Side-chain swaps in a minibinder against PncC

The target was nicotinamide-nucleotide amidohydrolase PncC from an Oscillospiraceae bacterium.

Target sequence: MKILGVREETLLQYGAVSPETANEMAAGVRRISGADIGVSVTGIAGPGGGSGEKPVGLVYIGIDSKGLTETVKLTLSRGYQNERDMIRYTASLYALHGILRAADSL

Starting binder sequence: QIDIEALFEGLDGVSDEERRAFVAEYRRVARKAAEKYGRDEEEAEEIIAAGLKQLLQSDDDIVIFALKFEN

Predicted structure:
């Protein structure tokens, strides 16, 4: 987290699974690498790790580029068993859509 | 060279239809990125696939990657 420039205050206040952290990670990885697009995906694919406030299926995607900075919130659990693969698939697809929007921006 | 279709091995909850739709979308996005950033399309595909490998095959709660298309 520190090497990405994620602020300790952000992690303490919002946690790792949050739009604030996702945004800082995406911006940080882009800055460190000199890349065109930074992408972060933070969330809870399950089957464990969820809570009432941050349930399984909660995912934030950060997209950072010269022409576009955004976060995407996803709530992916449908209450079925064995959703991990579908949560990872769907998060990856939305990350692709974010990459497309960043490439299309201007 | 990453085989994008091989990334779905072990993802038992993803149907063949969903896999094919993902691969189609991936190629469309790579083509757009190649056009935008002046990169060869096959190289853009490889850049994106490396990031997707982290997303599809990582057990971590957090996945982070960067895409550098411009030379």
């Amino acid at each position: 987290m520190k090497i990405l420039g994620v602020r300790e205050e952000t992690l303490l206040q919002y946690g790792a699974v949050s739009p604030e952290t996702a945004n800082e990670m995406a911006a940080g990885v882009r800055r460190i690498s000199g890349a065109d697009i930074g992408v972060s995906v933070t969330g809870i694919a399950g089957p464990g790790g969820g809570s009432g406030e941050k349930p399984v299926g909660l995912v934030y995607i950060g997209i950072d580029s010269k022409g576009l900075t955004e976060t995407v919130k996803l709530t992916l659990s449908r209450g079925y068993q064995n959703e991990r693969d579908m949560i990872r698939y769907t998060a990856s697809l939305y990350a692709l859509h974010g990459i497309l929007r960043a490439a299309d921006s201007l | 060279q990453i085989d994008i279709e091989a990334l779905f091995e072990g993802l038992d909850g993803v149907s063949d239809e969903e896999r094919r739709a993902f691969v189609a979308e991936y190629r469309r996005v790579a083509r757009k990125a190649a056009e935008k950033y002046g990169r060869d399309e096959e190289e853009a595909e490889e850049i994106i696939a490396a990031g997707l490998k982290q997303l599809l095959q990582s057990d971590d709660d957090i996945v982070i990657f960067a895409l550098k298309f411009e030379n």

All structures and binding outcomes described here were computed rather than measured.

The first mutant, F22M+D61N+F65Y+L67A, was predicted to lose much of the starting design's affinity. Binder F22 had rested against target Y89, S92, L93 and L96. Binder D61, F65 and L67 had made backbone hydrogen bonds to target G43, V39, I37 and D36, and the two hydrophobic side chains also met target I99. The mutant could not be placed reliably on the target, so there were no new contacts to interpret and no single swap to blame.

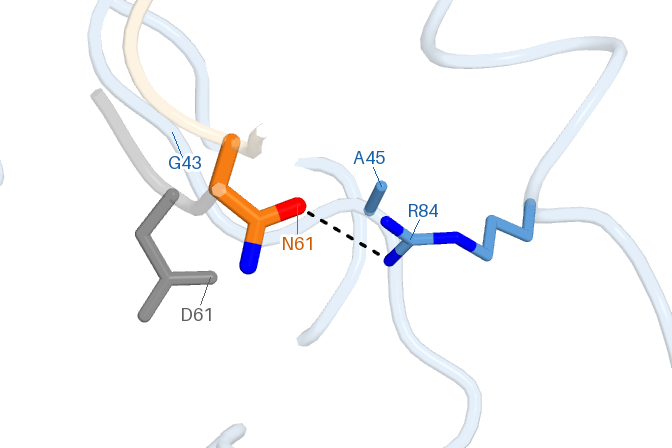
The D61N swap near target G43, A45 and R84, with the old side chain gray, the new one orange and target residues blue. Only one of the repeated predictions is pictured each time, with dashes for its possible hydrogen bonds; the text goes by what most predictions agree on, which may be fewer bonds.

A33Y greatly weakened the modelled interface. The alanine, in the binder's second helix, had only grazed target A103, whereas tyrosine lay against target I37 and A103. Elsewhere, binder K36 lost a hydrogen bond to the target S105 backbone, and binder I64 traded target V29 for S40. The ring may have been too bulky to fit without shifting its neighbours.

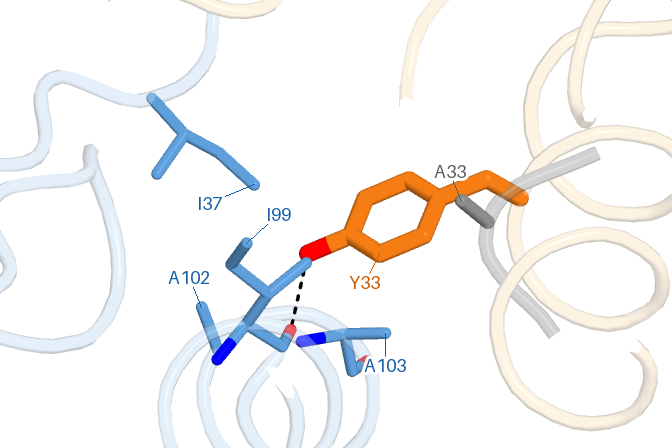
A33Y beside target I37, I99, A102 and A103.

For E70S, predicted affinity improved. The glutamate, near the binder's C-terminus, had held a negative charge close to target D36. Serine kept the backbone hydrogen bond to D36 and added one from its side chain, so the gain plausibly came from replacing repulsion with a hydroxyl donor. Binder K68 also gained a hydrogen bond to the target G34 backbone. This mutant replaced the starting design as the running best.

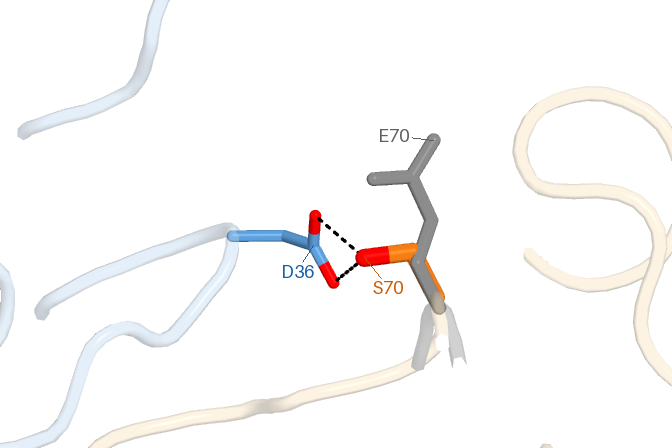
E70S next to target D36.

The A66G mutant was expected to associate with the target less readily than the running best. Both residues, in the binder's strand, made only glancing contact around target V29, S33, A35 and I37, so local contacts explained little. Glycine is flexible and a poor strand former, and it may have loosened the segment that paired with the target's strand.

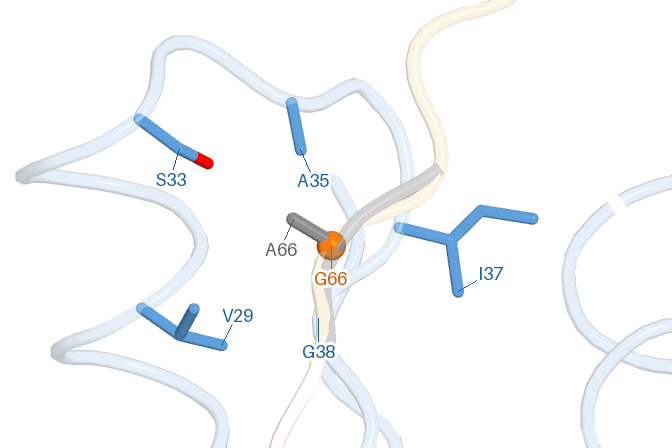
A66G among target V29, S33, A35, I37 and G38.

E25L left computed binding about the same. In the second helix, binder E25 had touched target L93, and leucine extended that contact to target L96 and H97. The wider hydrophobic contact brought no clear benefit, and the swap was not kept.

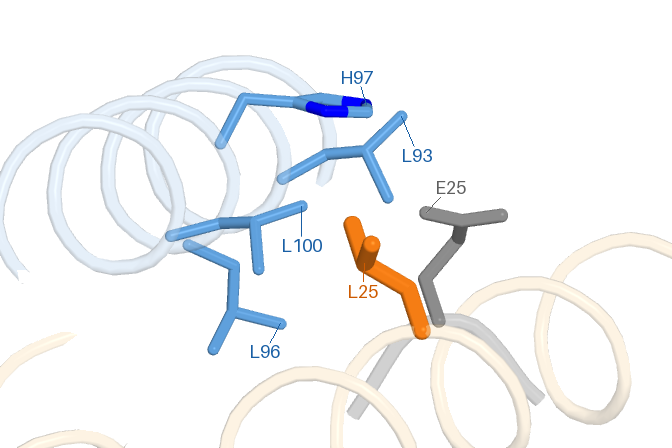
E25L facing target L93, L96, H97 and L100.

The E25M mutant was predicted to keep roughly the affinity of the running best. Methionine reached beyond target L93 to L96, H97 and L100, and binder R28 and K32 picked up contacts along the same target helix. Covering more of this surface again made little difference, so glutamate stayed.

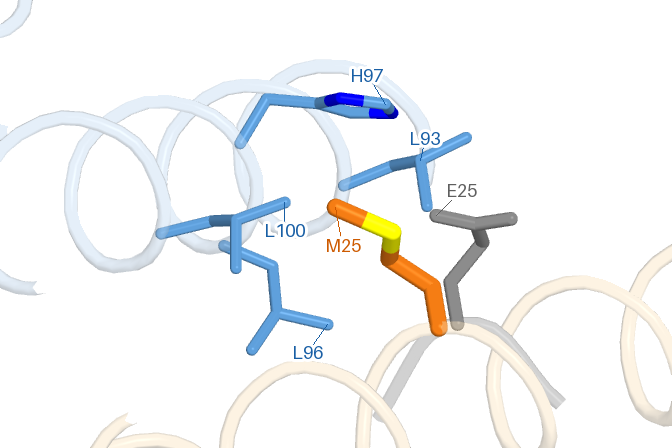
E25M facing target L93, L96, H97 and L100.

In the model, E18L+Y37Q+L56Q+F69P severely weakened the interface. Binder E18 had contacted target M86 and Y89, binder Y37 had lain against target D36, I37, A103 and L106, and binder L56 had met target R88 and S92. The backbone of binder F69 had bonded to target D36. No trustworthy arrangement of the complex emerged. Losing two large packing side chains and constraining the tail with proline could each have contributed, but their effects could not be separated.

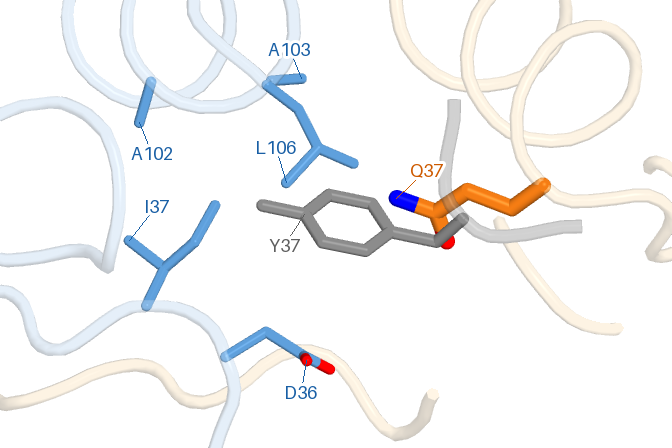
Y37Q, with the mutant overlaid on the earlier design's pose, near target D36, I37, A102, A103 and L106.

With E25Q, predicted affinity was essentially unaltered. Glutamine removed the charge, kept the contact with target L93 and added target H97. Acidic, neutral polar and hydrophobic residues had now fared alike, suggesting that binder position 25 was tolerant. The running best still carried only E70S.

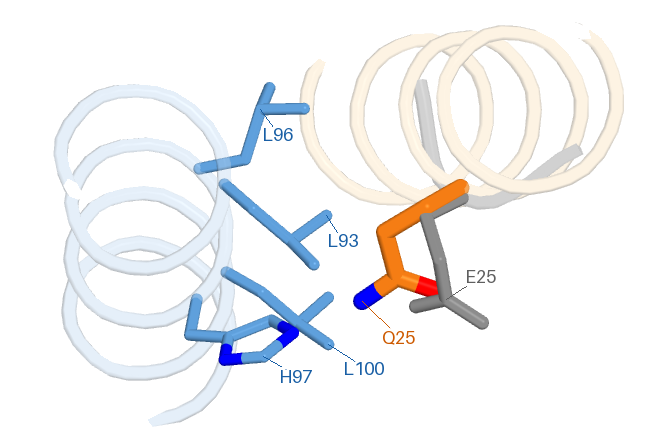
E25Q facing target L93, L96, H97 and L100.

The D12E+K36Y+F65M+F69L mutant was expected to bind far less readily than the running best. Binder E12 lacked the backbone hydrogen bond that aspartate had made to target D85. Binder M65 still paired with target V39 but no longer reached target I99. Binder Y36 gave up target A103 while gaining a hydrogen bond to target D104, and binder L69 kept the backbone bond to target D36. The losses may have outweighed the new bond, though no swap was tested alone.

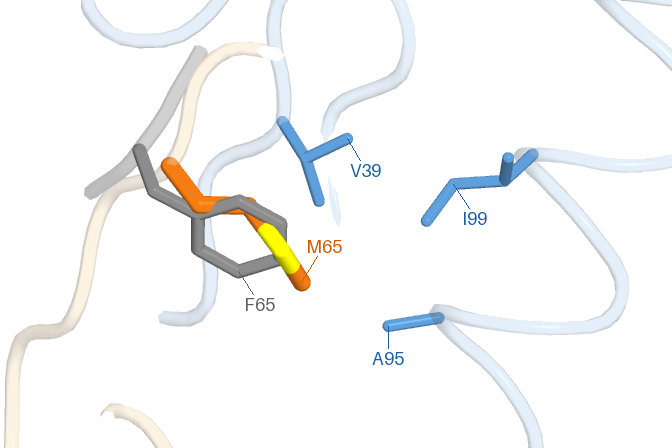
F65M beside target V39, A95 and I99.

L56E came out with much poorer predicted binding. In the binder's third helix, leucine had sat against target S92 while its backbone bonded to target R88. Glutamate kept the bond but lost the side-chain contact, and formed no salt bridge with the arginine. Contacts from the binder's second helix to target M86 and L93 also disappeared. The site probably favored a nonpolar side chain over a carboxylate, which is costly to shield from water.

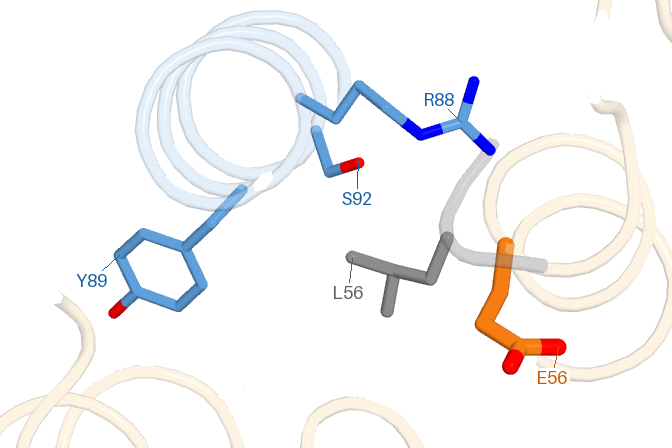
L56E near target R88, Y89 and S92.

The I64Q mutant was predicted to gain affinity for the target. On the binder's strand, isoleucine had nestled against target L4, M25 and V29. Glutamine kept those contacts, added target S40 and formed hydrogen bonds to the backbones of target L4 and M25. Its amide apparently satisfied backbone polar groups within an otherwise hydrophobic site, which isoleucine could not do. Binder D61 also gained a bond to the target A45 backbone. I64Q joined E70S in the running best.

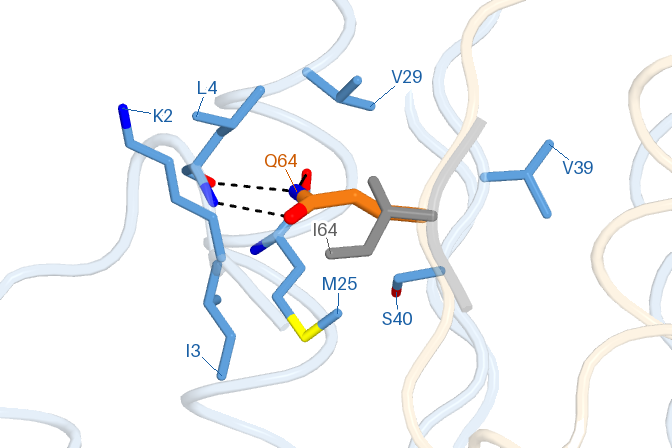
I64Q among target K2, I3, L4, M25, V29, V39 and S40.

Q57E weakened the computed interface. Both glutamine and glutamate, in the third helix, only brushed target R88, so the added charge earned no salt bridge. Farther away, binder G13 and V14 lost contact with target D85, while other contacts came and went. Nothing at the swapped position clearly explained the decline.

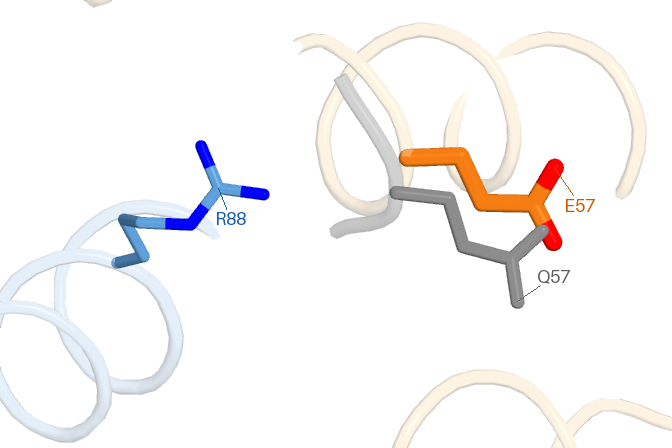
Q57E next to target R88.

For V14A+K32L+A33L+L56A, predicted affinity was badly compromised. Replacing binder K32 removed its salt bridge with target D104 and most of its contact with target L100. Binder A14 no longer reached target D85, and the surrounding loop lost its backbone bonds to that residue. Binder A56 fell short of target S92, while binder L33 pressed against target A103. The result was consistent with the earlier single swaps at binder positions 33 and 56, but could not be assigned to any one change.

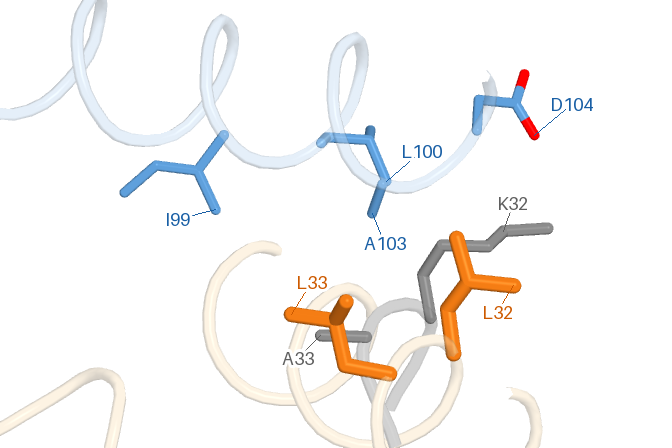
K32L and A33L beside target I99, L100, A103 and D104.

The F22V+L55I+D61G+Q64E mutant was expected to associate more readily than the running best. Binder V22 kept target Y89 and L93 but gave up S92 and L96, while binder F8 and L52 gained contact with target S92. Binder I55 met target V41 and S92 as leucine had. Binder G61 kept its backbone pairing with target G43 but lost target A45 and a salt bridge to target R84. Binder E64 retained glutamine's packing and its bond to the target L4 backbone, though not the bond to target M25. Because the swapped residues mostly lost contacts, the gain had no obvious source, although repacking around target S92 may have helped. All four swaps were carried forward.

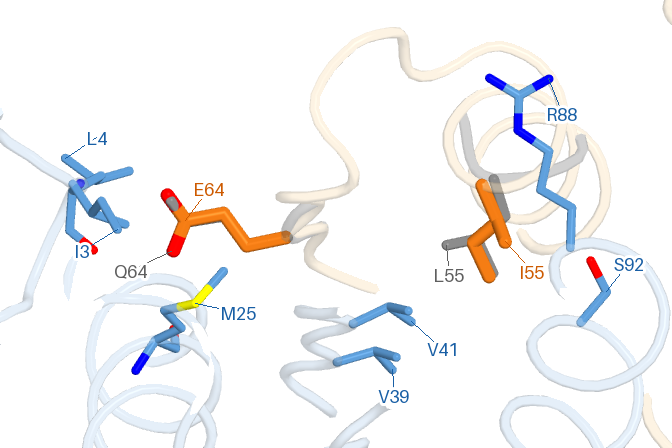
Q64E and L55I with target I3, L4, M25, V39, V41, R88 and S92.

L56N gave much poorer computed binding. In the new running best, the leucine side chain lay along target R88. Asparagine preserved the backbone hydrogen bond to R88 but lost that packing, with no contact changes elsewhere. Since a neutral polar residue had now fared poorly too, lost hydrophobic contact seemed a better explanation at this position than charge alone.

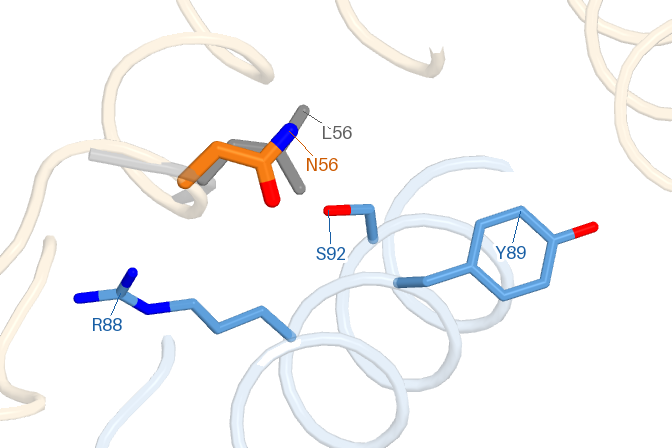
L56N near target R88, Y89 and S92.

The L67F mutant was predicted to lose affinity. At the end of the binder's strand, leucine had paired its backbone with target D36 and I37 and tucked its side chain against target I37 and I99. Phenylalanine kept only the I99 contact, and binder E64 lost its bond to target L4. The larger ring probably pushed this end of the strand away from its partner, and the swap was dropped.

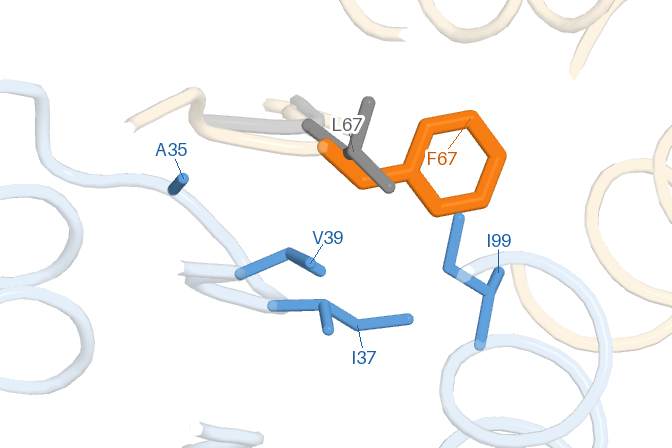
L67F beside target A35, I37, V39 and I99.

The best design overall was F22V+L55I+D61G+I64E+E70S relative to the start. It was predicted to bind far better than the starting design, and its interface was modelled with confidence.

Final binder sequence: QIDIEALFEGLDGVSDEERRAVVAEYRRVARKAAEKYGRDEEEAEEIIAAGLKQILQSDDGIVEFALKFSN

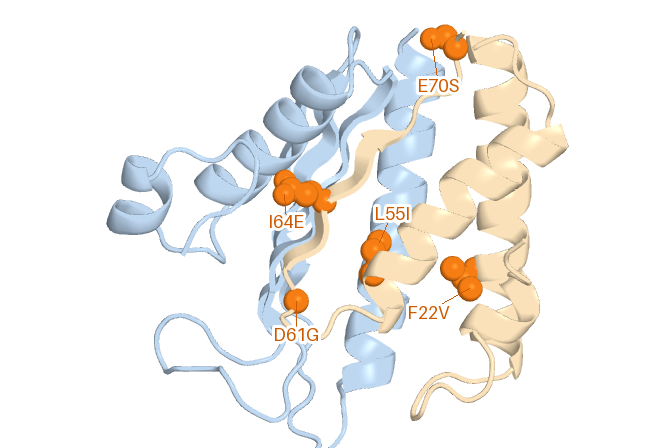
The whole final complex, with the target pale blue, the binder pale orange and side chains that differ from the start as orange spheres.

Taken together, the predictions favored a binder whose residues 61 to 67 paired backbone to backbone with the target between G43 and D36, while its helices and loops covered the target helix from R84 to D104. Along the binder's strand, they favored a long side chain at 64 that could both pack and hydrogen bond to target backbone, shown directly for glutamine and only alongside other swaps for glutamate. They also preferred alanine to glycine at 66, leucine to phenylalanine at 67, and serine to glutamate at 70, next to target D36.

On the binder's helices, the predictions favored hydrophobic leucine at 56 and small alanine at 33, while position 25 accepted every residue tried. Binder F65, Y37, the K32 salt bridge to target D104 and the loop contacts to target D85 all remained in the best design, though their individual worth was never isolated. The changes to avoid, by these predictions, were polar residues at binder position 56, bulky rings at 33 or 67, glycine at 66, and negative charge at 57 or 70.